The target is an MmcQ/YjbR family DNA-binding protein from Stomatobaculum longum: MTRQELFVLAQQKYGTAPEYPWQDDNAVLRRKDNEKWYAVVLKVAASKLGLTETGEIELLNVKCDPVLLASLRTQAGYFPAYHMNKEKWLSVCLGAPALDAAIADLLALSYELTGPKKRG

The starting binder is a nanobody, numbered sequentially along its chain: QVKLQESGGGLVQPGGSLRLSCASSVPISIFFSLGWYRQAPGKQRELVAGINFNGKTNYADSVKGRFTISRDDAKNTVFLQMNSLTTEDTAVYYCNAIRLGDESEIHYWGQGTQVTVSS

Computed backbone of the complex, before any changes:
């Protein structure tokens, strides 16, 4: 899933467009109702992730429950959240089609977890 | 506790140069972005220059080509080199650092340093 495909999905599902609050290519997806971030898209030098390849990698940061993120963050294509709380957020690589279904599910979970408090 | 301390401000003639420093009480590698803002009397605080975790820089149009932001992670310090200063650059300059919080930015500010460009 590319950055562009992710933004199309977010517009279709949640009616939100990317925002660029730092005057660079790093983007946020924000809930309309409470203005909380449910996704952050970062361009990161591969070397910052401990990788030997050159250039930049796009990461999607999403909010995730503790059990799921602990399970995923050691798997291929996942990282402890880059520049966000590693106990609440997870990084997943964009650009690999094999992760498309997982990314859609993780985006939906993050949207739910950042939503208004539900009555118990 | 994050503390940011600016230094290097002062009085300078038009066309002159100054170098501002911002010392951090914590490693600056923890910050998503670092930058310099300025506020002239009667005006809103405005972004002057920023540098992100990847080292990518951005500048206000009014300072492009004259100002250079840089960082030295070993010294926990951010710098602003200001060249070809004009009276329009007179302001209090603030160091700013950003961490990403759970759902929004967390900003840290220095107390400011005065830069006065006097004709």
């Amino acid at each position: 899933m590319t950055r562009q495909e992710l933004f199309v999905l977010a517009q279709q599902k949640y009616g939100t467009a990317p925002e660029y609050p730092w005057q660079d290519d790093n983007a946020v997806l924000r809930r309309k109702d409470n203005e909380k971030w449910y996704a952050v898209v970062l361009k990161v030098a591969a070397s910052k992730l401990g990788l030997t390849e050159t250039g930049e990698i796009e990461l999607l940061n999403v909010k995730c429950d503790p059990v799921l993120l602990a399970s995923l963050r050691t798997q291929a294509g996942y990282f402890p959240a880059y520049h966000m709380n590693k106990e609440k957020w997870l990084s997943v690589c964009l650009g690999a089609p094999a992760l498309d279904a997982a990314i859609a599910d993780l985006l939906a979970l993050s949207y739910e977890l950042t939503g208004p408090k539900k009555r118990g | 506790q994050v503390k940011l301390q600016e230094s290097g401000g002062g009085l300078v003639q038009p066309g002159g140069s100054l170098r501002l420093s911002c010392a951090s009480s914590v490693p600056i590698s923890i910050f998503f972005s670092l930058g310099w803002y300025r506020q002239a009397p009667g005006k809103q605080r405005e972004l002057v220059a920023g540098i992100n975790f990847n080292g990518k820089t951005n500048y206000a149009d009014s300072v492009k080509g004259r100002f250079t932001i840089s960082r030295d992670d070993a010294k926990n310090t951010v710098f602003l080199q200001m060249n070809s200063l004009t009276t329009e650059d007179t302001a209090v300059y603030y160091c700013n650092a950003i961490r990403l919080g759970d759902e929004s930015e967390i900003h840290y500010w220095g107390q400011g340093t005065q830069v006065t460009v006097s004709s």

The site combines aromatic and nonpolar target residues (W22, W37, L42, V44, Y82, H83, M84) with charged ones such as D24, K36, E56 and K88, mostly on loops and strands. All three CDR loops of the binder reach it. Every structure and outcome here is a computed estimate, and none has been measured. Each mutant is built on the current lead, the best design so far, and compared with it.

The binder's F32, in CDR1, rests against target W22, N26, L42 and H83. Its D102, in CDR3, forms a salt bridge with target K88 and a backbone hydrogen bond to W89. Is binding predicted to improve with F32G/D102Y?

No, it is predicted to be far worse, and the starting design remains the lead. The mutant cannot be placed on the target with confidence. Glycine removes a large nonpolar surface and tyrosine removes a charge, so either substitution could be responsible.

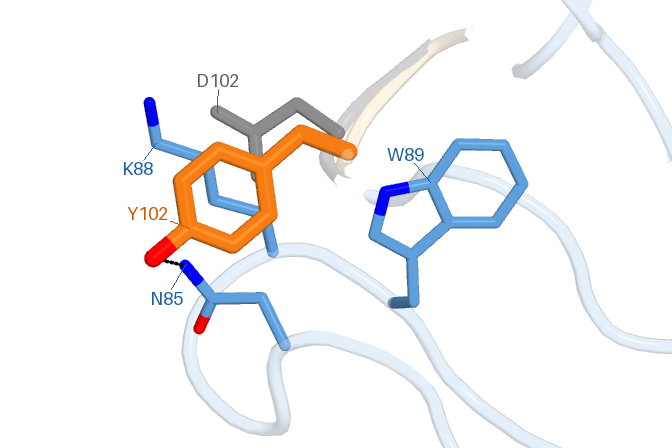
D102Y near target N85, K88 and W89, with the old side chain gray, the new one orange and target residues blue. Here and below, any dashes link polar atoms that lie close in one sampled model; the text follows the consensus of the predictions, so the two can differ.

In CDR2, the binder's F53 lies against target N26, K43, V44, Y82 and H83, while I98 in CDR3 only grazes W22. Does the F53S/I98S mutant retain less predicted affinity than the current lead?

Yes, it retains less and is dropped. S53 touches and hydrogen-bonds to target H83, and its backbone bonds to K48, but the ring's other contacts are gone. S98 makes no lasting contact. Serine is probably too small for position 53, though I98S may contribute.

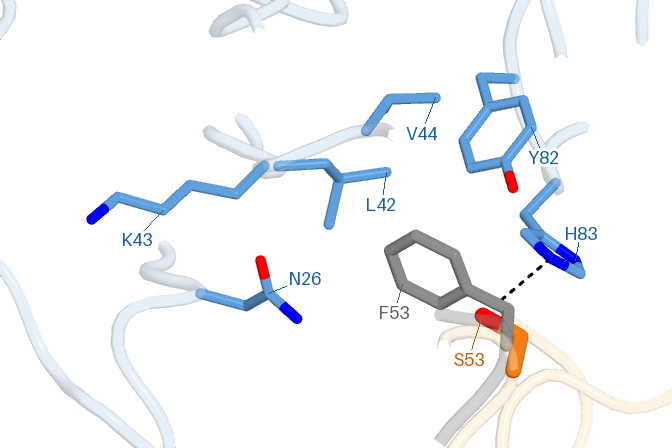
F53S among target N26, L42, K43, V44, Y82 and H83.

The binder's I30, in CDR1, brushes target H83, and G55 in CDR2 has no stable contact. Is modelled binding diminished in I30T/G55D?

No, it is enhanced, and this mutant becomes the lead. T30 still just brushes H83, while D55 forms a salt bridge with target K48. The binder's K56 also pairs with target E56, although its E103 loses bonds to target W37 and K63. The new charge pairs may help, but this mutant alone cannot assign the credit.

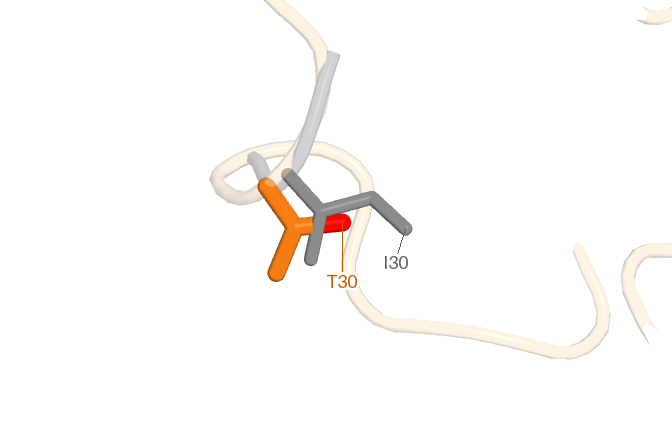
I30T, with no target residue close enough to be drawn.

The binder's E103, in CDR3, lies against target K36 and forms a salt bridge with it. True or false: E103D is expected to favor binding.

True, and D103 is carried forward. The shorter side chain keeps its charge and still leans on K36, but the salt bridge is lost. The contacts do not explain the gain.

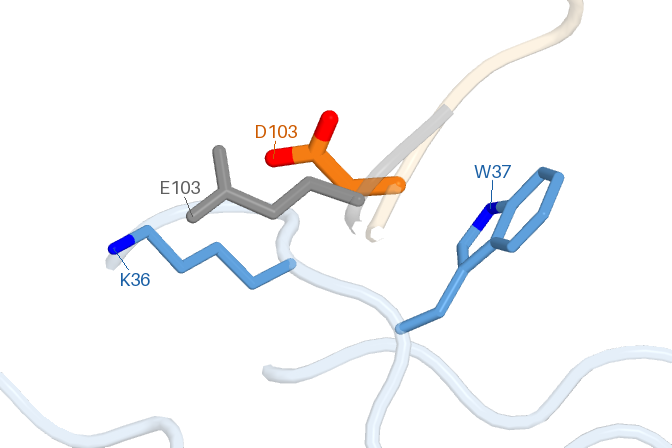
E103D beside target K36 and W37.

The binder's T30 has only a glancing contact with target H83. Does the reversion T30I leave predicted binding unchanged?

Yes, it is about the same, and the lead keeps T30. Isoleucine touches H83 just as lightly. With this position apparently indifferent, the earlier gain from I30T/G55D probably came from G55D.

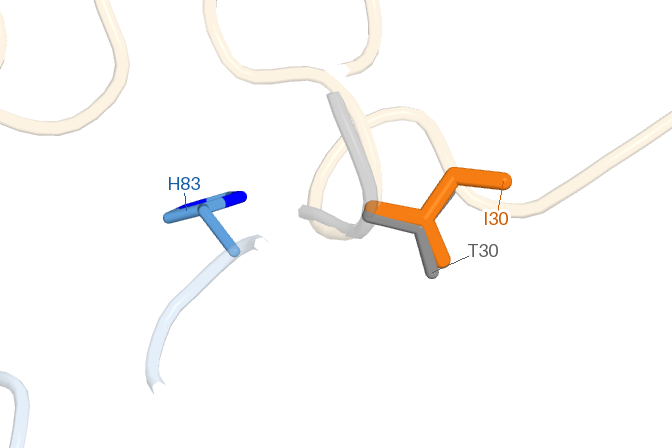
T30I near target H83.

In the current lead, the binder's F32 sits against target W22, L42 and H83. Does the binder hold the target better, as modelled, with F32N?

No, modelled binding is far worse, and F32 stays. Asparagine hardly reaches those residues. Elsewhere the binder picks up a few contacts but loses the links from D55 to target K48 and from D102 to target W89. This single substitution suggests that the patch needs a large nonpolar side chain, which also fits the result with F32G/D102Y.

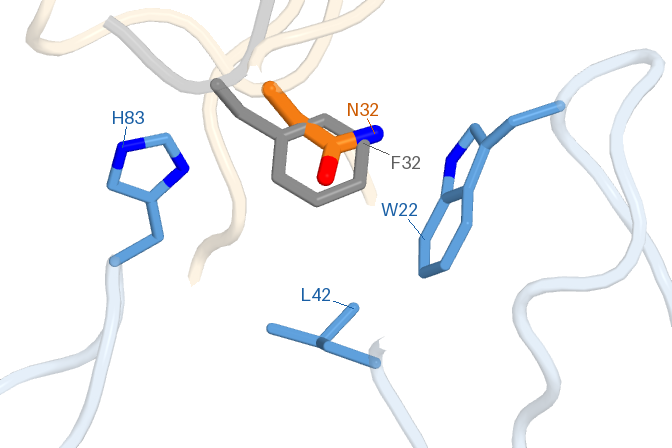
F32N with target W22, L42 and H83.

In CDR3, the binder's R99 has no persistent target contact, and D103 leans on target K36. Is R99A/D103E predicted to retain less affinity than the current lead?

Yes, far less, so neither substitution is kept. E103 regains the salt bridge with K36, A99 stays clear of the target, and the binder's D102 loses its hydrogen bond to target W89. Undoing E103D plausibly accounts for part of the drop. R99 might also support the loop's shape, but it is not tested alone.

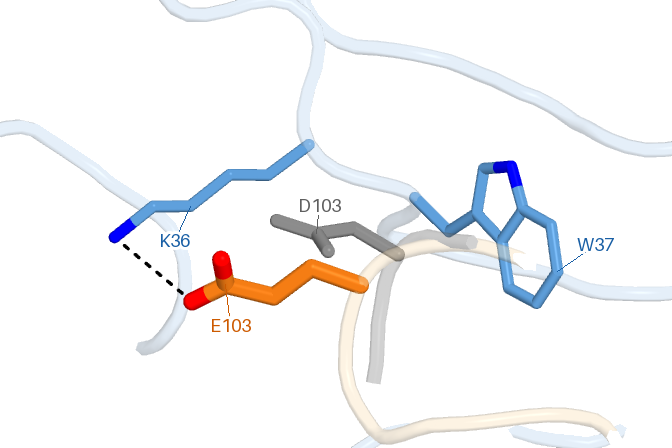
D103E beside target K36 and W37.

The binder's S29, in CDR1, skims target H83, and L100 in CDR3 nestles against W22, W37 and M84. Is computed binding diminished in S29N/L100M?

Yes, it is diminished, and the lead stands. N29 still only skims H83. M100 keeps leucine's partners and adds target V40 and H83, so the contacts offer no clear reason for the loss. Methionine's flexibility could carry a cost, or S29N could be responsible.

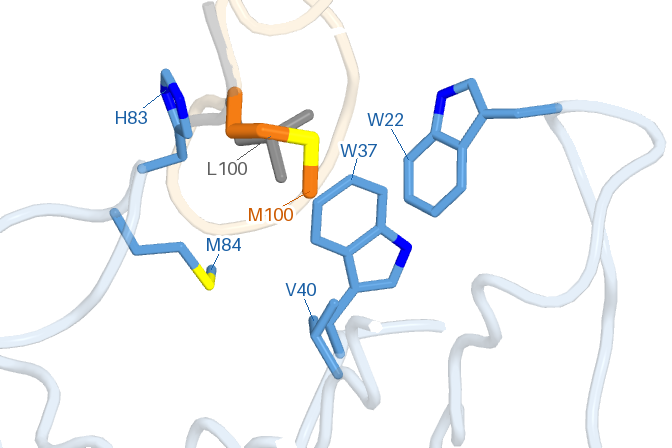
L100M among target W22, W37, V40, H83 and M84.

The binder's F53 now touches target N26, L42, V44, Y82 and H83, while its D102 pairs with K88 and hydrogen-bonds to W89. True or false: F53M/D102W is predicted to favor binding.

False; it is predicted to disfavor binding greatly and is discarded. No reliable bound arrangement emerges. As in F32G/D102Y, a bulky aromatic replaces the acid facing target K88, which casts suspicion on that change. Both mutants also lose a phenylalanine, however, so the cause stays open.

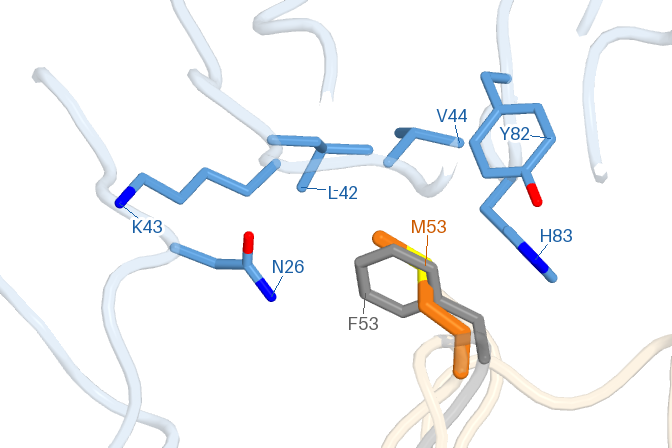
F53M among target N26, L42, K43, V44, Y82 and H83.

Neither the binder's S33 in CDR1 nor its N58 in CDR2 holds a steady contact with the target. Does S33R/N58F leave modelled binding unchanged?

No, modelled binding goes up, and this mutant is the new lead. R33 hydrogen-bonds to target Q23, F58 lies against the same glutamine, and the binder's F32 regains contact with target N26. The larger side chains seem to extend the interface to a residue the smaller ones could not reach, though their separate shares are unknown.

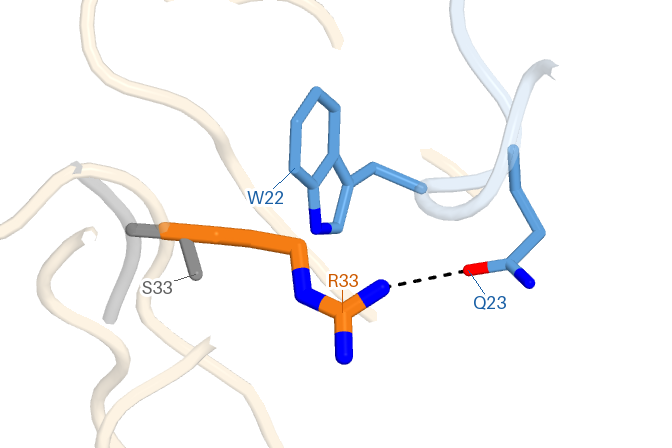
S33R near target W22 and Q23.

In CDR3, the binder's L100 fits against target W22, W37 and M84, and S104 lightly touches W37. Is binding expected to be better with L100D/S104R?

No, it is expected to be far worse, and the lead is retained. D100 loses W22 and puts a charge against nonpolar W37 and M84. R104 hydrogen-bonds to the backbone of target N34 but presses against K36, another positive residue. Both the cost of shielding an acid from water and the repulsion between like charges could contribute.

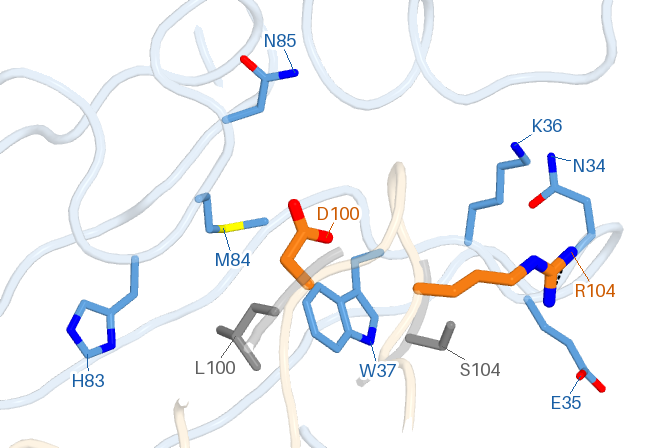
L100D/S104R with target N34, K36, W37, H83 and M84.

The binder's N54, in CDR2, touches target V44 and hydrogen-bonds to E56 and the backbone of K43 and A45. Does the N54D mutant retain less computed affinity than the current lead?

Yes, it retains far less, and N54 stays. The hydrogen bonds vanish, D54 sits near the like charge of target E56, and the neighboring D55 loses its salt bridge to target K48. Aspartate has nearly the shape of asparagine but lacks its donor amide, so lost bonds and repulsion are the likely causes.

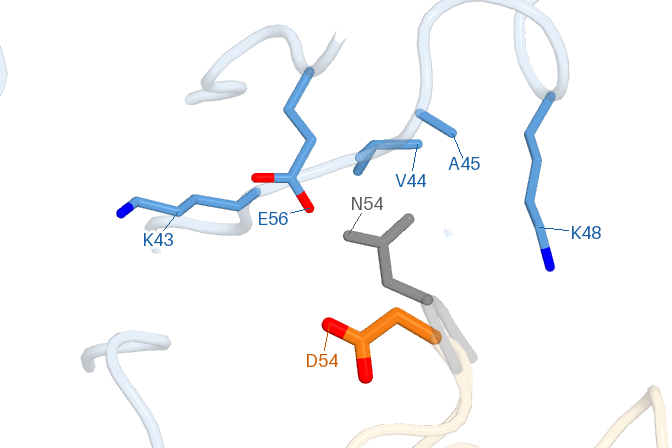
N54D near target K43, V44, A45, K48 and E56.

The binder's L100 is in contact with target W22, W37 and M84. Is predicted binding diminished in L100I?

No, it is essentially undiminished, and the lead keeps leucine. I100 holds the same partners and adds target H83, while the binder's D103 trades a backbone hydrogen bond to target W37 for packing. The patch appears to accept either branched nonpolar side chain.

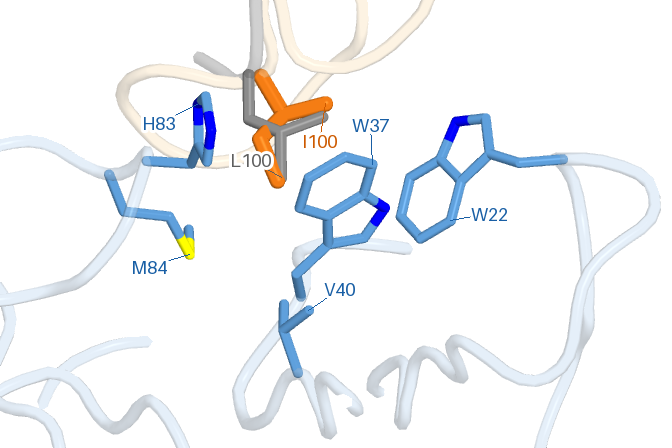
L100I among target W22, W37, V40, H83 and M84.

The binder's N54 lies on target V44, with hydrogen bonds to E56 and the backbone of K43 and A45. True or false: N54I would favor modelled binding.

False; it would disfavor modelled binding and is not adopted. Isoleucine packs against target K43 and V44, but its side chain cannot hydrogen-bond. The binder's F53 also loses some packing, and D55 loses its salt bridge. The drop is smaller than with N54D, consistent with losing the amide's bonds without adding repulsion.

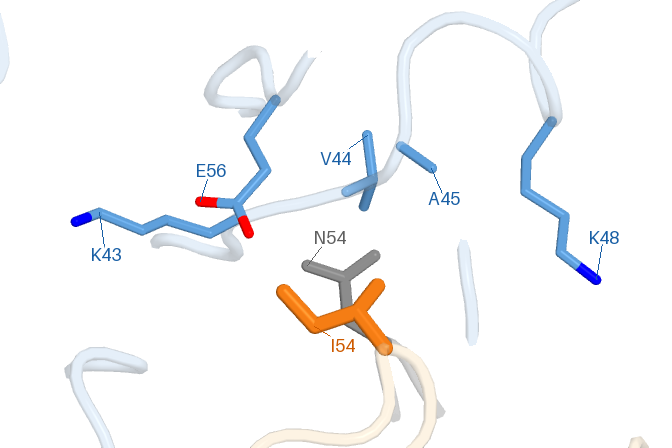
N54I near target K43, V44, A45, K48 and E56.

The binder's F32 contacts target W22, N26, L42 and H83, and its F53 contacts N26, L42, V44, Y82 and H83. Does F32Y/F53L leave predicted binding unchanged?

No, predicted binding falls steeply, and both phenylalanines stay. Y32 keeps W22 and hydrogen-bonds to target D24 and N26, but gives up L42 and H83. L53 no longer reaches N26 or V44, and the binder's D55 loses its salt bridge. The new hydrogen bonds apparently cannot replace the lost packing, though neither substitution is isolated.

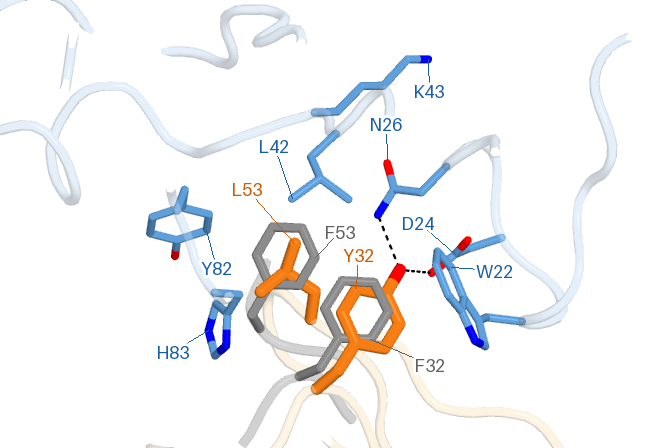
F32Y/F53L with target W22, D24, N26, L42, Y82 and H83.

The ring of the binder's F53 lies among target N26, L42, V44, Y82 and H83. Is the binder predicted to bind better with F53Y?

No, about the same, so the lead is unchanged. Y53 keeps most of the packing and hydrogen-bonds to target N26 and the backbone of K43. Meanwhile, the binder's F32 loses N26 and its N54 loses the bond to K43. The ring seems to be what matters, with the hydroxyl's gains offset by its neighbors' losses.

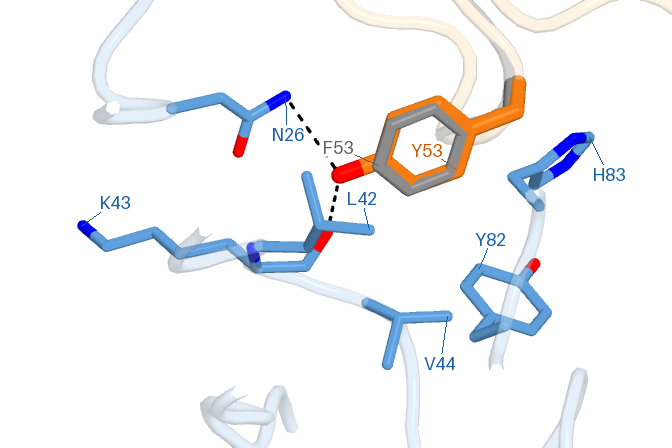
F53Y among target N26, L42, K43, V44, Y82 and H83.

In CDR2, the binder's D55 forms a salt bridge with target K48, and F58 rests on Q23. Does D55Y/F58Y retain less modelled affinity than the current lead?

No, it retains about the same, and the lead stays. Y58 rests on Q23 as phenylalanine does, while Y55 hardly touches K48 and the binder's N54 loses its bond to target K43. The salt bridge may therefore be dispensable, with G55D having helped partly by replacing a flexible glycine. Alternatively, F58Y may mask a loss.

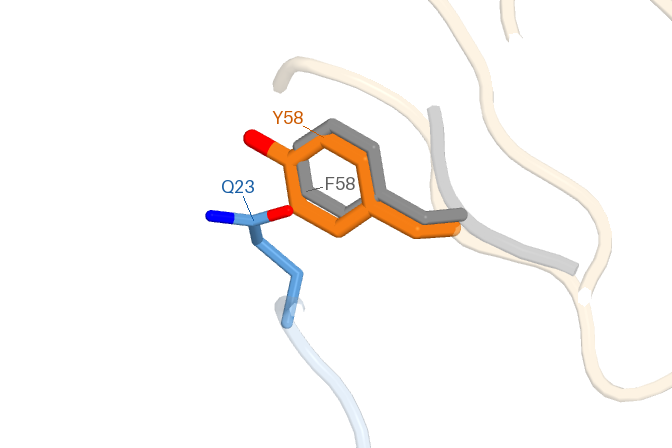
F58Y beside target Q23.

The best design overall carries I30T/S33R/G55D/N58F/E103D. Its interface is predicted with confidence, and its predicted binding is far better than that of the starting design.

Its sequence is: QVKLQESGGGLVQPGGSLRLSCASSVPISTFFRLGWYRQAPGKQRELVAGINFNDKTFYADSVKGRFTISRDDAKNTVFLQMNSLTTEDTAVYYCNAIRLGDDSEIHYWGQGTQVTVSS

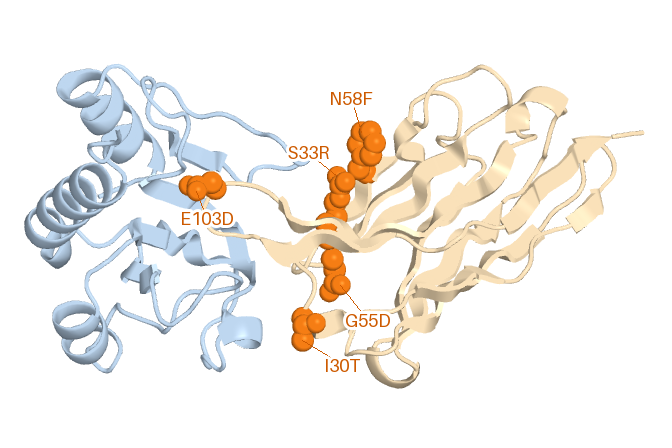
The whole final complex, with the target pale blue, the binder pale orange and side chains that differ from the start as orange spheres.

The predictions favor a binder that covers this target's aromatic and nonpolar surface: phenylalanine at binder position 32 against target W22, L42 and H83, phenylalanine or tyrosine at 53 against V44, Y82 and H83, and leucine or isoleucine at 100 against W22, W37 and M84. At binder position 54 they favor asparagine, whose neutral amide bonds to target E56 and the nearby backbone.

Around this core, they favor aspartate over glutamate at binder position 103 and the R33/F58 pair on target Q23, with Y58 apparently tolerated. The binder's D102, facing target K88, looks worth keeping, though it is never changed alone. Its D55 suits target K48 but may be replaceable, and position 30 accepts threonine or isoleucine.

The predictions argue against small or polar replacements for the core rings and against an acid beside target E56. On evidence from paired substitutions only, they also discourage a charge at binder position 100, a positive residue beside target K36 and a bulky aromatic at binder position 102.